Reasoning through a minibinder for a tapeworm UPF0506 protein

The target is a UPF0506 domain-containing protein from the tapeworm family Hymenolepididae, and the sequence used may be just one domain of it. Its site consists mostly of loops, with a few strand residues, and offers aromatic side chains, other nonpolar groups and backbone available for hydrogen bonding.

The target sequence is: MYALNLVLFACFFALVKSQGVCKNFGEWCDGTVFNRCCGNLQCELTGAFNGVCVFCLNKNHMCLHDSECCSGKCHWYKVCE

The starting binder, with 82 residues and three helices, is: GPATVAKALIEIAKILLKLVKKKIKKKKKEDDDEDADPIVKFLEKMIEQTEELVEKNEDNDDAMEQFIAGLLTFIGFLKAIL

Here is the predicted structure of the unmutated complex.
């Protein structure tokens, strides 16, 4: 009974630690879940682990989906138009 | 340890980047798309910067977890290009 409570407590702290506070518009982000942008904001990277939260990705920035780019187009080589 | 995992992921990323460069070169020849060249330079910069960070922070397990998470995301971007 106490072992189950200890496990639940440890899992809760791990989840809270890993969730972190998301970053708002214009704040620093690193492209990881640990320093992620809030909501639909995108992490616009300028180097390894160094970016800024923006509403949409500008031309020549890494993307996965068209909706992430300000232009609405993510090239096949995964860069915003 | 986590530094060993991060270093292995860096080597995987280097291999994937070589394949991405081949694919971009093939597509460039077919479509003459000059816009792809800057992304290769940026991807190379990111690998180099990450390798430096891993080396400087070898004994910092929290930093290694961050680098591993970022490397997995970066590898995903490379695979998405392929």
């Amino acid at each position: 009974m106490y072992a189950l409570n200890l496990v639940l407590f440890a899992c809760f702290f791990a989840l809270v630690k890993s969730q972190g506070v998301c970053k708002n518009f214009g704040e620093w982000c690193d492209g990881t879940v640990f320093n992620r942008c809030c909501g639909n904001l995108q992490c616009e990277l300028t180097g390894a682990f160094n970016g800024v939260c923006v509403f949409c990705l500008n031309k020549n920035h890494m993307c996965l989906h068209d909706s992430e780019c300000c232009s609405g187009k993510c090239h096949w080589y995964k860069v915003c138009e | 340890g986590p530094a060993t995992v991060a270093k292995a992921l860096i080597e995987i990323a280097k291999i994937l980047l070589k394949l991405v460069k081949k694919k971009i070169k093939k597509k460039k020849k077919e479509d003459d798309d000059e816009d792809a060249d800057p992304i290769v330079k940026f991807l190379e910069k990111m690998i180099e910067q990450t390798e430096e960070l891993v080396e400087k922070n070898e004994d910092n397990d929290d930093a290694m977890e961050q680098f591993i998470a970022g490397l997995l995301t970066f590898i995903g971007f490379l695979k998405a290009i392929l």

All structures here are predicted, and every change in binding is calculated from them rather than measured. Each mutant carries one or more swaps in the incumbent, the best binder so far, and is compared with it.

What follows from changing glycine 76 to glutamate, at a helix 3 position with no steady target contact? Predicted binding is essentially unchanged, and the starting design stays. The glutamate finds no lasting partner either. Elsewhere, binder Asp62 gains a salt bridge to target Lys17 and binder Glu65 meets target Phe13, without evident benefit.

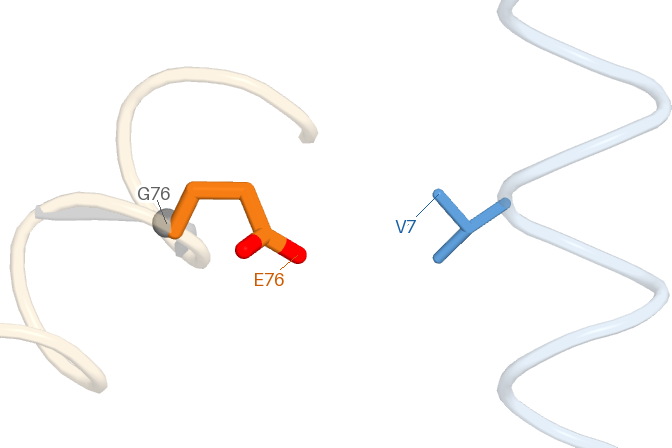
Glycine 76 to glutamate is overlaid near target Val7, with the old residue gray, the new orange and the target blue. Here and below, any dashes link polar atoms that lie close in one sampled model; the description keeps to bonds found in a majority of the models.

Binder Ala80 rests against target Lys78, so what does alanine 80 to valine do? The calculation has no real preference, and alanine stays. Valine touches the same lysine, suggesting that its extra carbons find little more to cover.

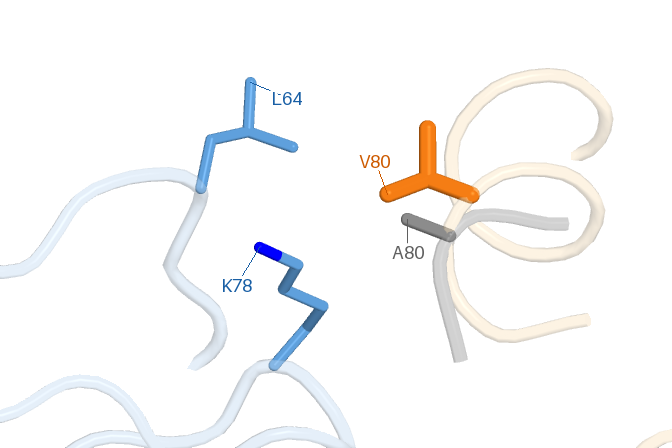
Alanine 80 to valine is shown with target Leu64 and Lys78.

How about lysine 27 to leucine, alanine 36 to valine and alanine 80 to aspartate, where the old residues touch target Trp76, Tyr77 and Lys78, respectively? Predicted binding is reduced, and the swaps are dropped. The mutant cannot be placed reliably on the target. Aspartate may be costly to bury even beside a lysine, but any of the three could be responsible.

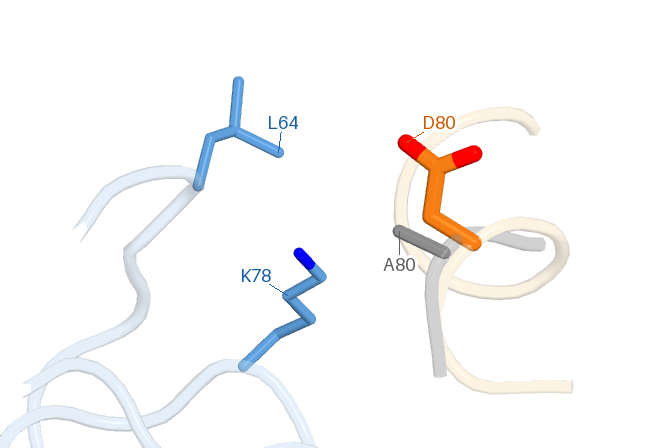
Alanine 80 to aspartate appears beside target Leu64 and Lys78.

In helix 2, binder Leu43 grazes target Met62, and binder Thr50 lies against target Phe49. What comes of leucine 43 to isoleucine with threonine 50 to arginine? The pair is disfavored by the calculation. No dependable arrangement emerges, though a long, charged arginine plausibly fits poorly where a small residue meets the ring.

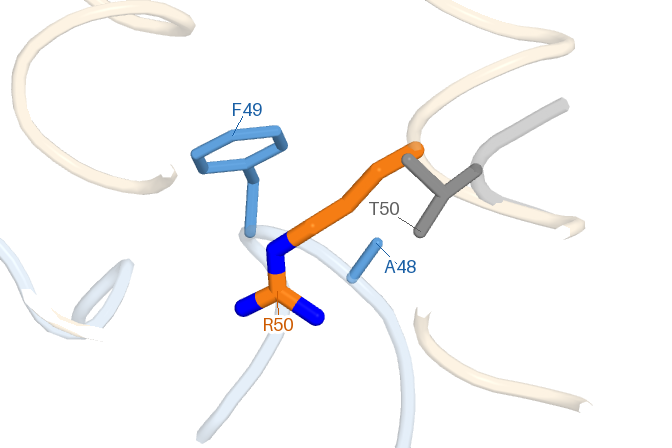
Threonine 50 to arginine is drawn with target Ala48 and Phe49.

Binder Gln49 touches target Ala48 and hydrogen-bonds to its backbone, while binder Ile81 contacts target Tyr77 and Lys78. How does glutamine 49 to histidine with isoleucine 81 to leucine fare? Predicted binding is much weaker, and the mutant's position is uncertain. Histidine may miss the backbone bond, or leucine's different branching may spoil the fit.

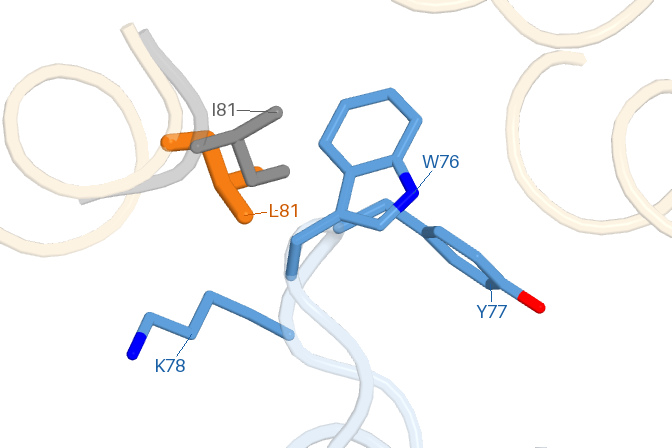
Isoleucine 81 to leucine is laid onto the earlier pose by target Trp76, Tyr77 and Lys78.

Binder Lys25 has no regular target partner, whereas binder Met46 covers target Gly47 and Ala48. What is the effect of lysine 25 to glutamate with methionine 46 to leucine? Predicted binding is improved, and this mutant becomes the incumbent. Leu46 keeps both contacts and adds target Met62, while Glu25 stays off the interface. A less flexible nonpolar side chain may fill this space better, although neither swap is tested alone.

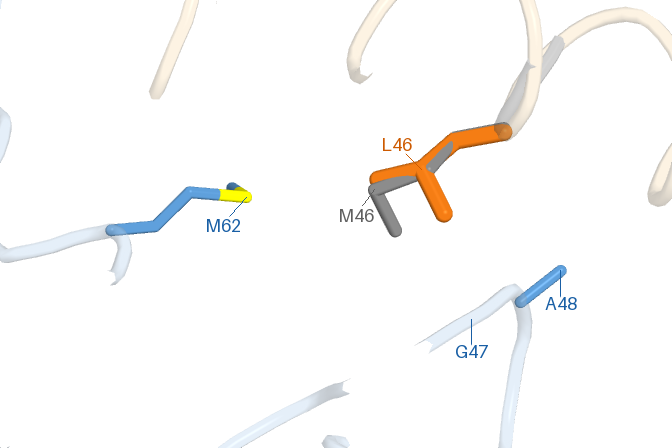
Methionine 46 to leucine is overlaid beside target Gly47, Ala48 and Met62.

What if leucine 46 to methionine, over target Gly47, Ala48 and Met62, accompanies threonine 50 to alanine, against target Phe49? The combination is predicted to destabilize the complex greatly, so Leu46 and Thr50 remain. There is no trustworthy structure to inspect, but shrinking residue 50 may uncover the target's ring and compound the loss of leucine.

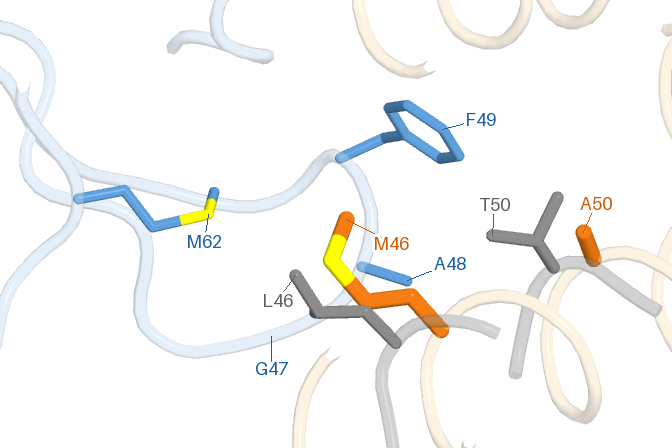
Leucine 46 to methionine and threonine 50 to alanine appear with target Gly47, Ala48, Phe49 and Met62.

Binder Phe42 spans target Leu45, Thr46, Gly47 and Met62. How does phenylalanine 42 to leucine compare? Predicted binding is weaker. Leucine only brushes target Asn60 and Met62, and a new contact between binder Ile39 and target Tyr77 does not compensate. The broad ring seems necessary to reach across the target's strand.

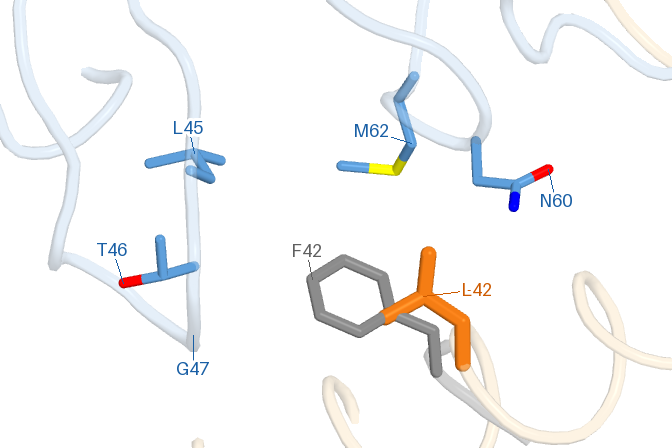
Phenylalanine 42 to leucine is shown among target Leu45, Thr46, Gly47, Asn60 and Met62.

What happens with isoleucine 24 to tryptophan and leucine 53 to tryptophan, which replace residues lying on target Trp76 and Phe49, respectively? The calculation strongly disfavors this mutant and cannot settle its placement. Two bulky rings may crowd surfaces that smaller aliphatic groups already cover.

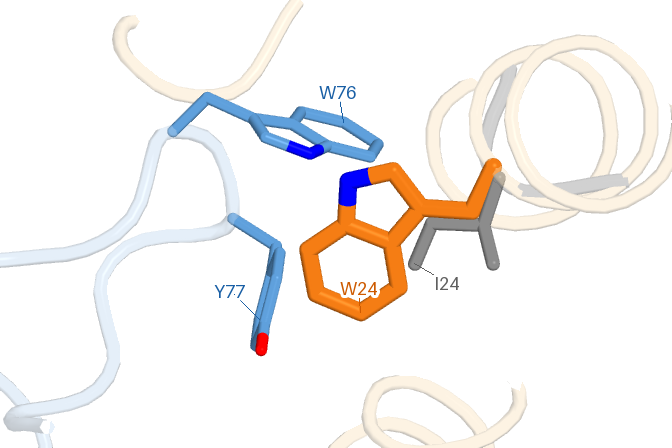
Isoleucine 24 to tryptophan is laid onto the earlier pose near target Trp76 and Tyr77.

Binder loop residue Asp33 skims target Trp76 and Tyr77, while binder Leu43 and Phe67 meet target Met62 and Phe49, respectively. What of aspartate 33 to serine, leucine 43 to tyrosine and phenylalanine 67 to methionine? Together they reduce predicted binding. Tyr43 and Met67 keep the old partners, and Tyr43 adds a hydrogen bond to the backbone of target Tyr77. However, Ser33 loses touch and binder Phe77 leaves target Lys78. With other contacts gained elsewhere, no clear cause stands out.

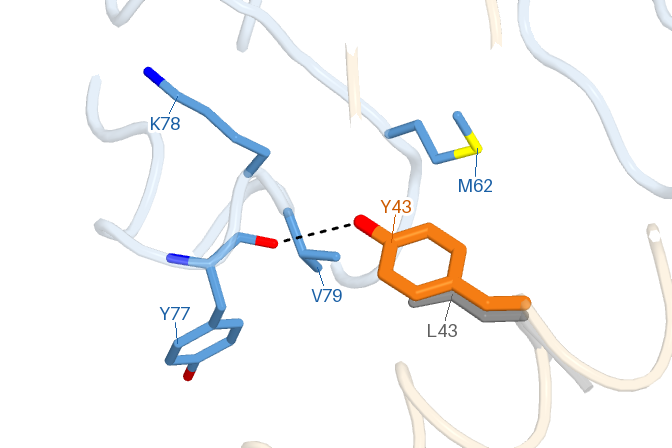
Leucine 43 to tyrosine is drawn with target Met62, Tyr77, Lys78 and Val79.

Binder Gln49 still bonds to the backbone of target Ala48, and binder Thr50 still meets target Phe49. Where does glutamine 49 to glutamate with threonine 50 to alanine lead? Predicted binding is sharply reduced, with no reliable bound geometry. Glutamate cannot donate a hydrogen bond as glutamine can, but Ala50 also appears in an earlier large loss, so either may be at fault.

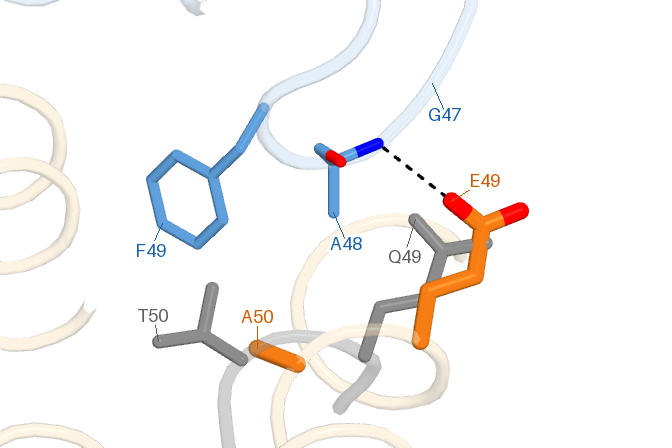
Glutamine 49 to glutamate and threonine 50 to alanine appear by target Gly47, Ala48 and Phe49.

Binder Phe74, in helix 3, makes no consistent contact with the target. What does phenylalanine 74 to leucine bring? It is favored by the calculation and joins the incumbent. Leucine makes no steady contact either, so the contacts do not explain the gain; an adjustment in the binder's own packing is one possibility.

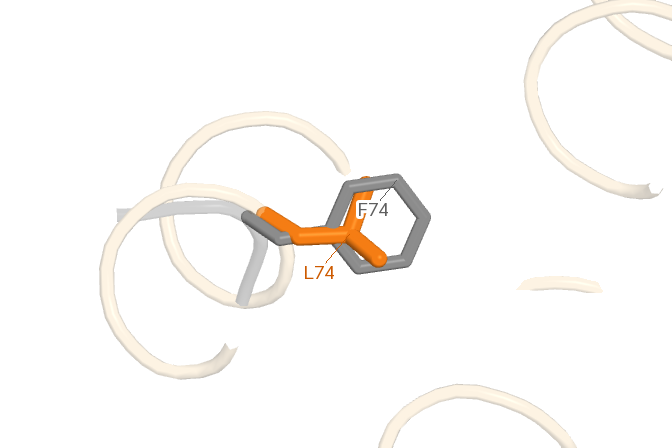
Phenylalanine 74 to leucine is shown with no target residue near enough to draw.

Binder Ala69 sits against target Thr32 and Phe34, and binder Gly70 just reaches target Thr32 and Phe49. How do alanine 69 to asparagine and glycine 70 to methionine work out? Predicted binding is far weaker, and no convincing complex forms. Small residues here probably let helix 3 approach the target closely.

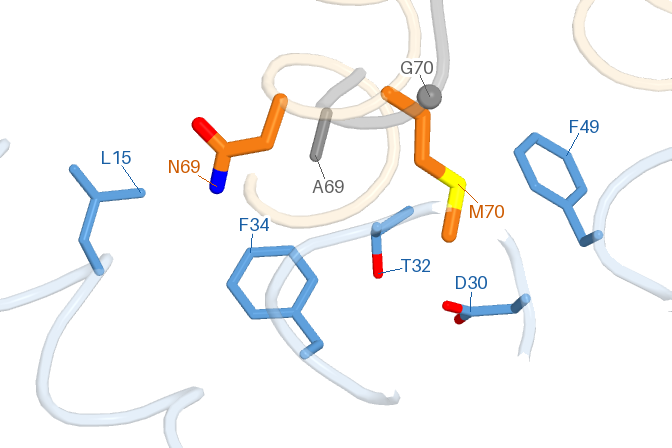
Alanine 69 to asparagine and glycine 70 to methionine are drawn near target Asp30, Thr32, Phe34 and Phe49.

What results from isoleucine 39 to glutamine and phenylalanine 67 to tyrosine, where the old residues touch target Val79 and Phe49, respectively? The pair is predicted to stabilize the complex, and both are carried forward. Gln39 hydrogen-bonds to the backbone of target Tyr77 and Lys78, Tyr67 keeps its aromatic partner, and binder Phe77 gains target Cys63 and Leu64. An amide satisfying the loop's backbone is a plausible reason, though the tyrosine may contribute.

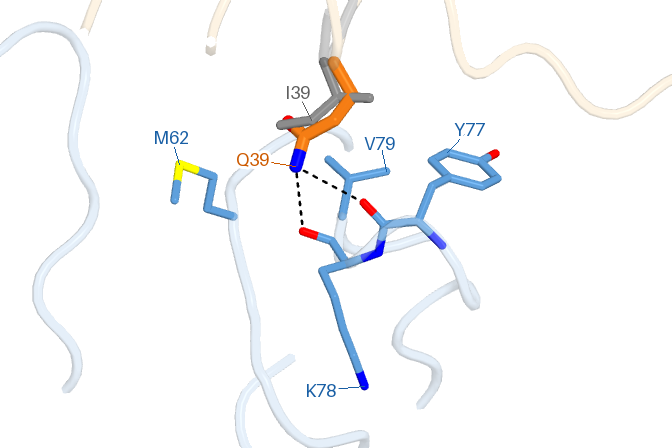
Isoleucine 39 to glutamine appears with target Met62, Tyr77, Lys78 and Val79.

Binder Phe42 covers the target's strand from Leu45 to Gly47 along with Met62, and binder Tyr67 meets target Phe49. What about phenylalanine 42 to glutamine with tyrosine 67 to valine? Predicted binding is greatly reduced. Val67 retains its partner, but Gln42 merely grazes target Asn60, Met62 and Val79. Binder Lys45 loses its backbone bond to target Thr46, and binder Gln66 slips off target Phe49. As with leucine at 42, removing the ring appears to release the strand.

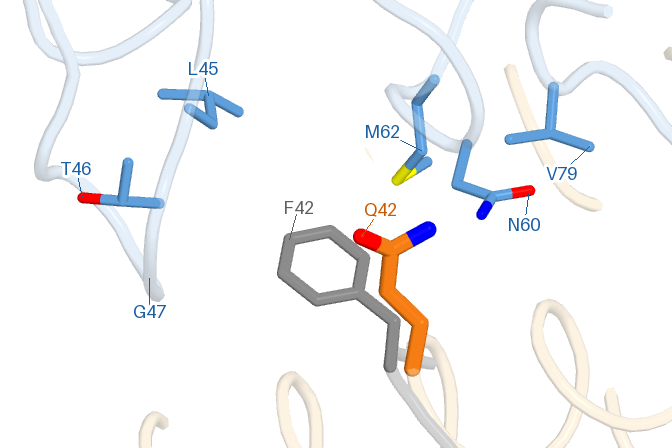
Phenylalanine 42 to glutamine is shown with target Leu45, Thr46, Gly47, Asn60, Met62 and Val79.

Binder Asp35 and Thr73 lightly touch target Tyr77 and Gly31, respectively, while binder Phe77 lies on target Met62, Cys63 and Leu64. How do aspartate 35 to proline, threonine 73 to arginine and phenylalanine 77 to isoleucine fare? Predicted binding is stronger, making this the incumbent. Pro35 settles against target Tyr77, Arg73 skims target Gly31, Leu45 and Met62, and Ile77 meets target Met62, Leu64 and Lys78. Binder Glu34 and Phe42 give up target Tyr77 and Gly47, respectively. Proline may stiffen the binder's loop and offer a nonpolar face, but the credit cannot be divided.

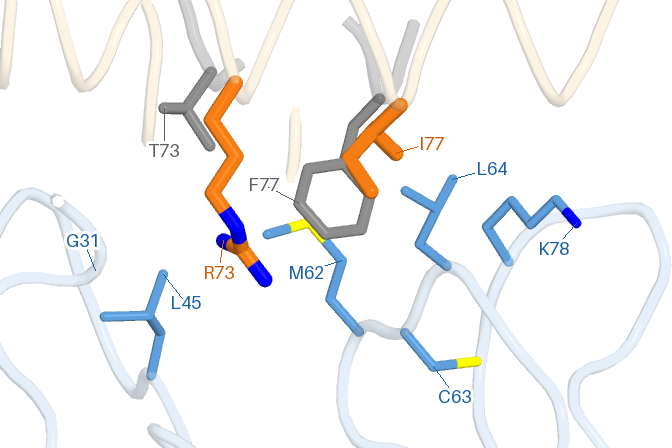
Phenylalanine 77 to isoleucine and threonine 73 to arginine appear among target Gly31, Leu45, Met62, Leu64 and Lys78.

Binder Pro35 touches target Tyr77, binder Gln39 bonds to that loop's backbone, and binder Leu46 covers target Gly47, Ala48 and Met62. What follows from proline 35 to glutamate, glutamine 39 to proline and leucine 46 to glutamate? The mutant is heavily disfavored by the calculation. Glu35 only brushes target Lys59 and Tyr77, Pro39 touches the loop without hydrogen bonds, and Glu46 loses target Met62. Removing the amide and putting charge on a nonpolar patch are both likely costs.

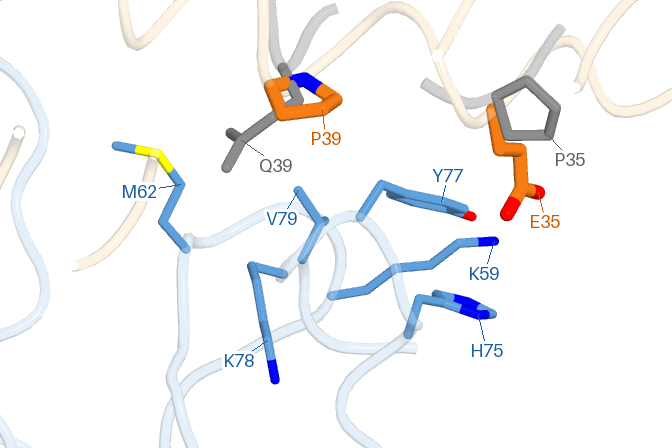
Glutamine 39 to proline and proline 35 to glutamate are drawn near target Lys59, Tyr77, Lys78 and Val79.

What of proline 35 to valine, against target Tyr77, with glutamine 39 to methionine, at the backbone bonds to target Tyr77 and Lys78? These swaps are predicted to destabilize the complex. Val35 has no steady partner, and Met39 touches target Met62, Lys78 and Val79 without hydrogen bonding. Nonpolar contact apparently cannot replace what proline and the amide supply together.

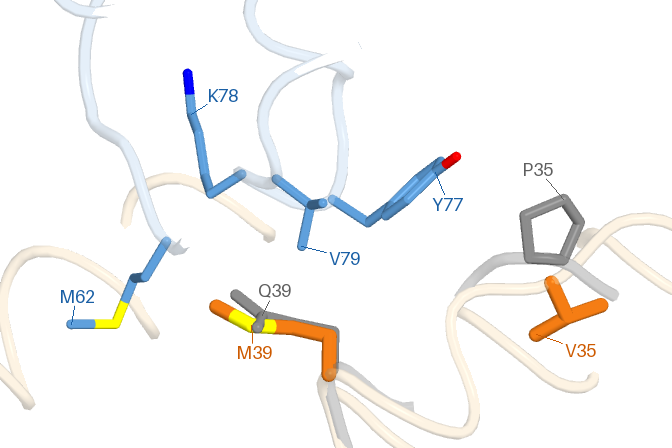
Glutamine 39 to methionine and proline 35 to valine appear with target Met62, Tyr77, Lys78 and Val79.

Binder Arg73 skims target Gly31, Leu45 and Met62, while binder Ile77 rests on target Met62, Leu64 and Lys78. How does arginine 73 to alanine with isoleucine 77 to tryptophan turn out? Predicted binding is much weaker. Ala73 reaches only target Gly31, though Trp77 adds target Val79 and backbone bonds to target Cys63 and Lys78. Meanwhile binder Ile24 and Ile81 leave target Trp76, and binder Gln39 loses its bond to target Lys78. The large ring may gain its contacts by displacing its neighbors.

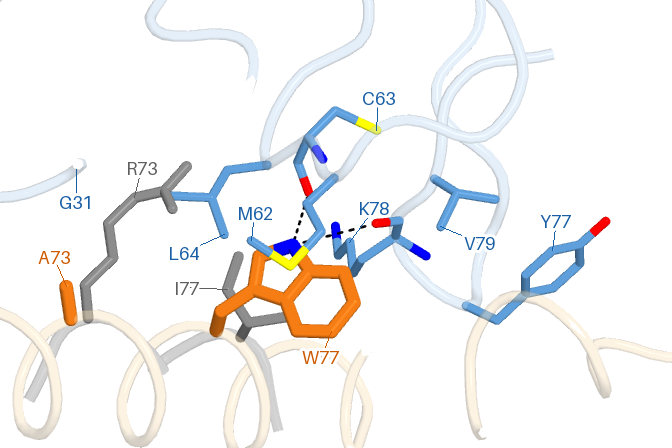
Isoleucine 77 to tryptophan and arginine 73 to alanine are shown by target Gly31, Met62, Cys63, Leu64, Lys78 and Val79.

The best design is therefore the incumbent carrying Glu25, Pro35, Gln39, Leu46, Tyr67, Arg73, Leu74 and Ile77, with predicted binding far stronger than at the start.

Its sequence is: GPATVAKALIEIAKILLKLVKKKIEKKKKEDDDEPADPQVKFLEKLIEQTEELVEKNEDNDDAMEQYIAGLLRLIGILKAIL

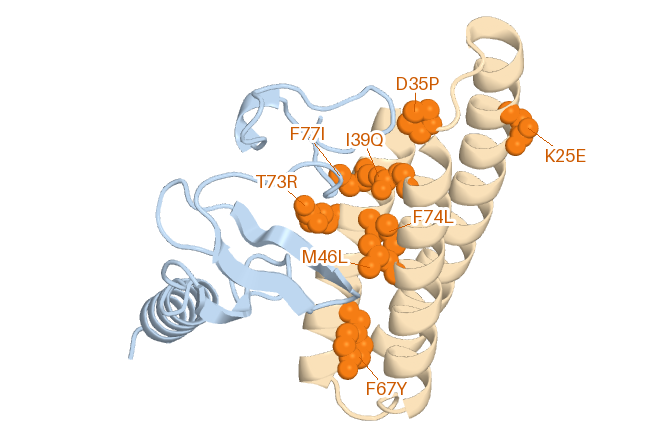
The final complex shows the target in pale blue, the binder in pale orange and the changed side chains as orange spheres.

Along binder helix 2, the predictions favor an aromatic ring at 42 over the target's strand, leucine at 46 reaching target Met62, and backbone hydrogen bonds from Gln39, Lys45 and Gln49. They favor surrounding target Phe49 with binder Thr50, Leu53 and an aromatic residue at 67. The target loop from Trp76 to Val79 appears to suit compact nonpolar partners such as binder Ile24, Pro35, Ile77 and Ile81, while binder positions 69 and 70 seem best kept small.

The calculation disfavors mutants that lose the ring at 42, replace Thr50, put charge at 46, 49 or 80, or carry tryptophan at 24, 53 or 77. Most of these lessons rest on combined swaps, and only the preferences for phenylalanine at 42 and for leucine at 74, away from the interface, are shown in isolation.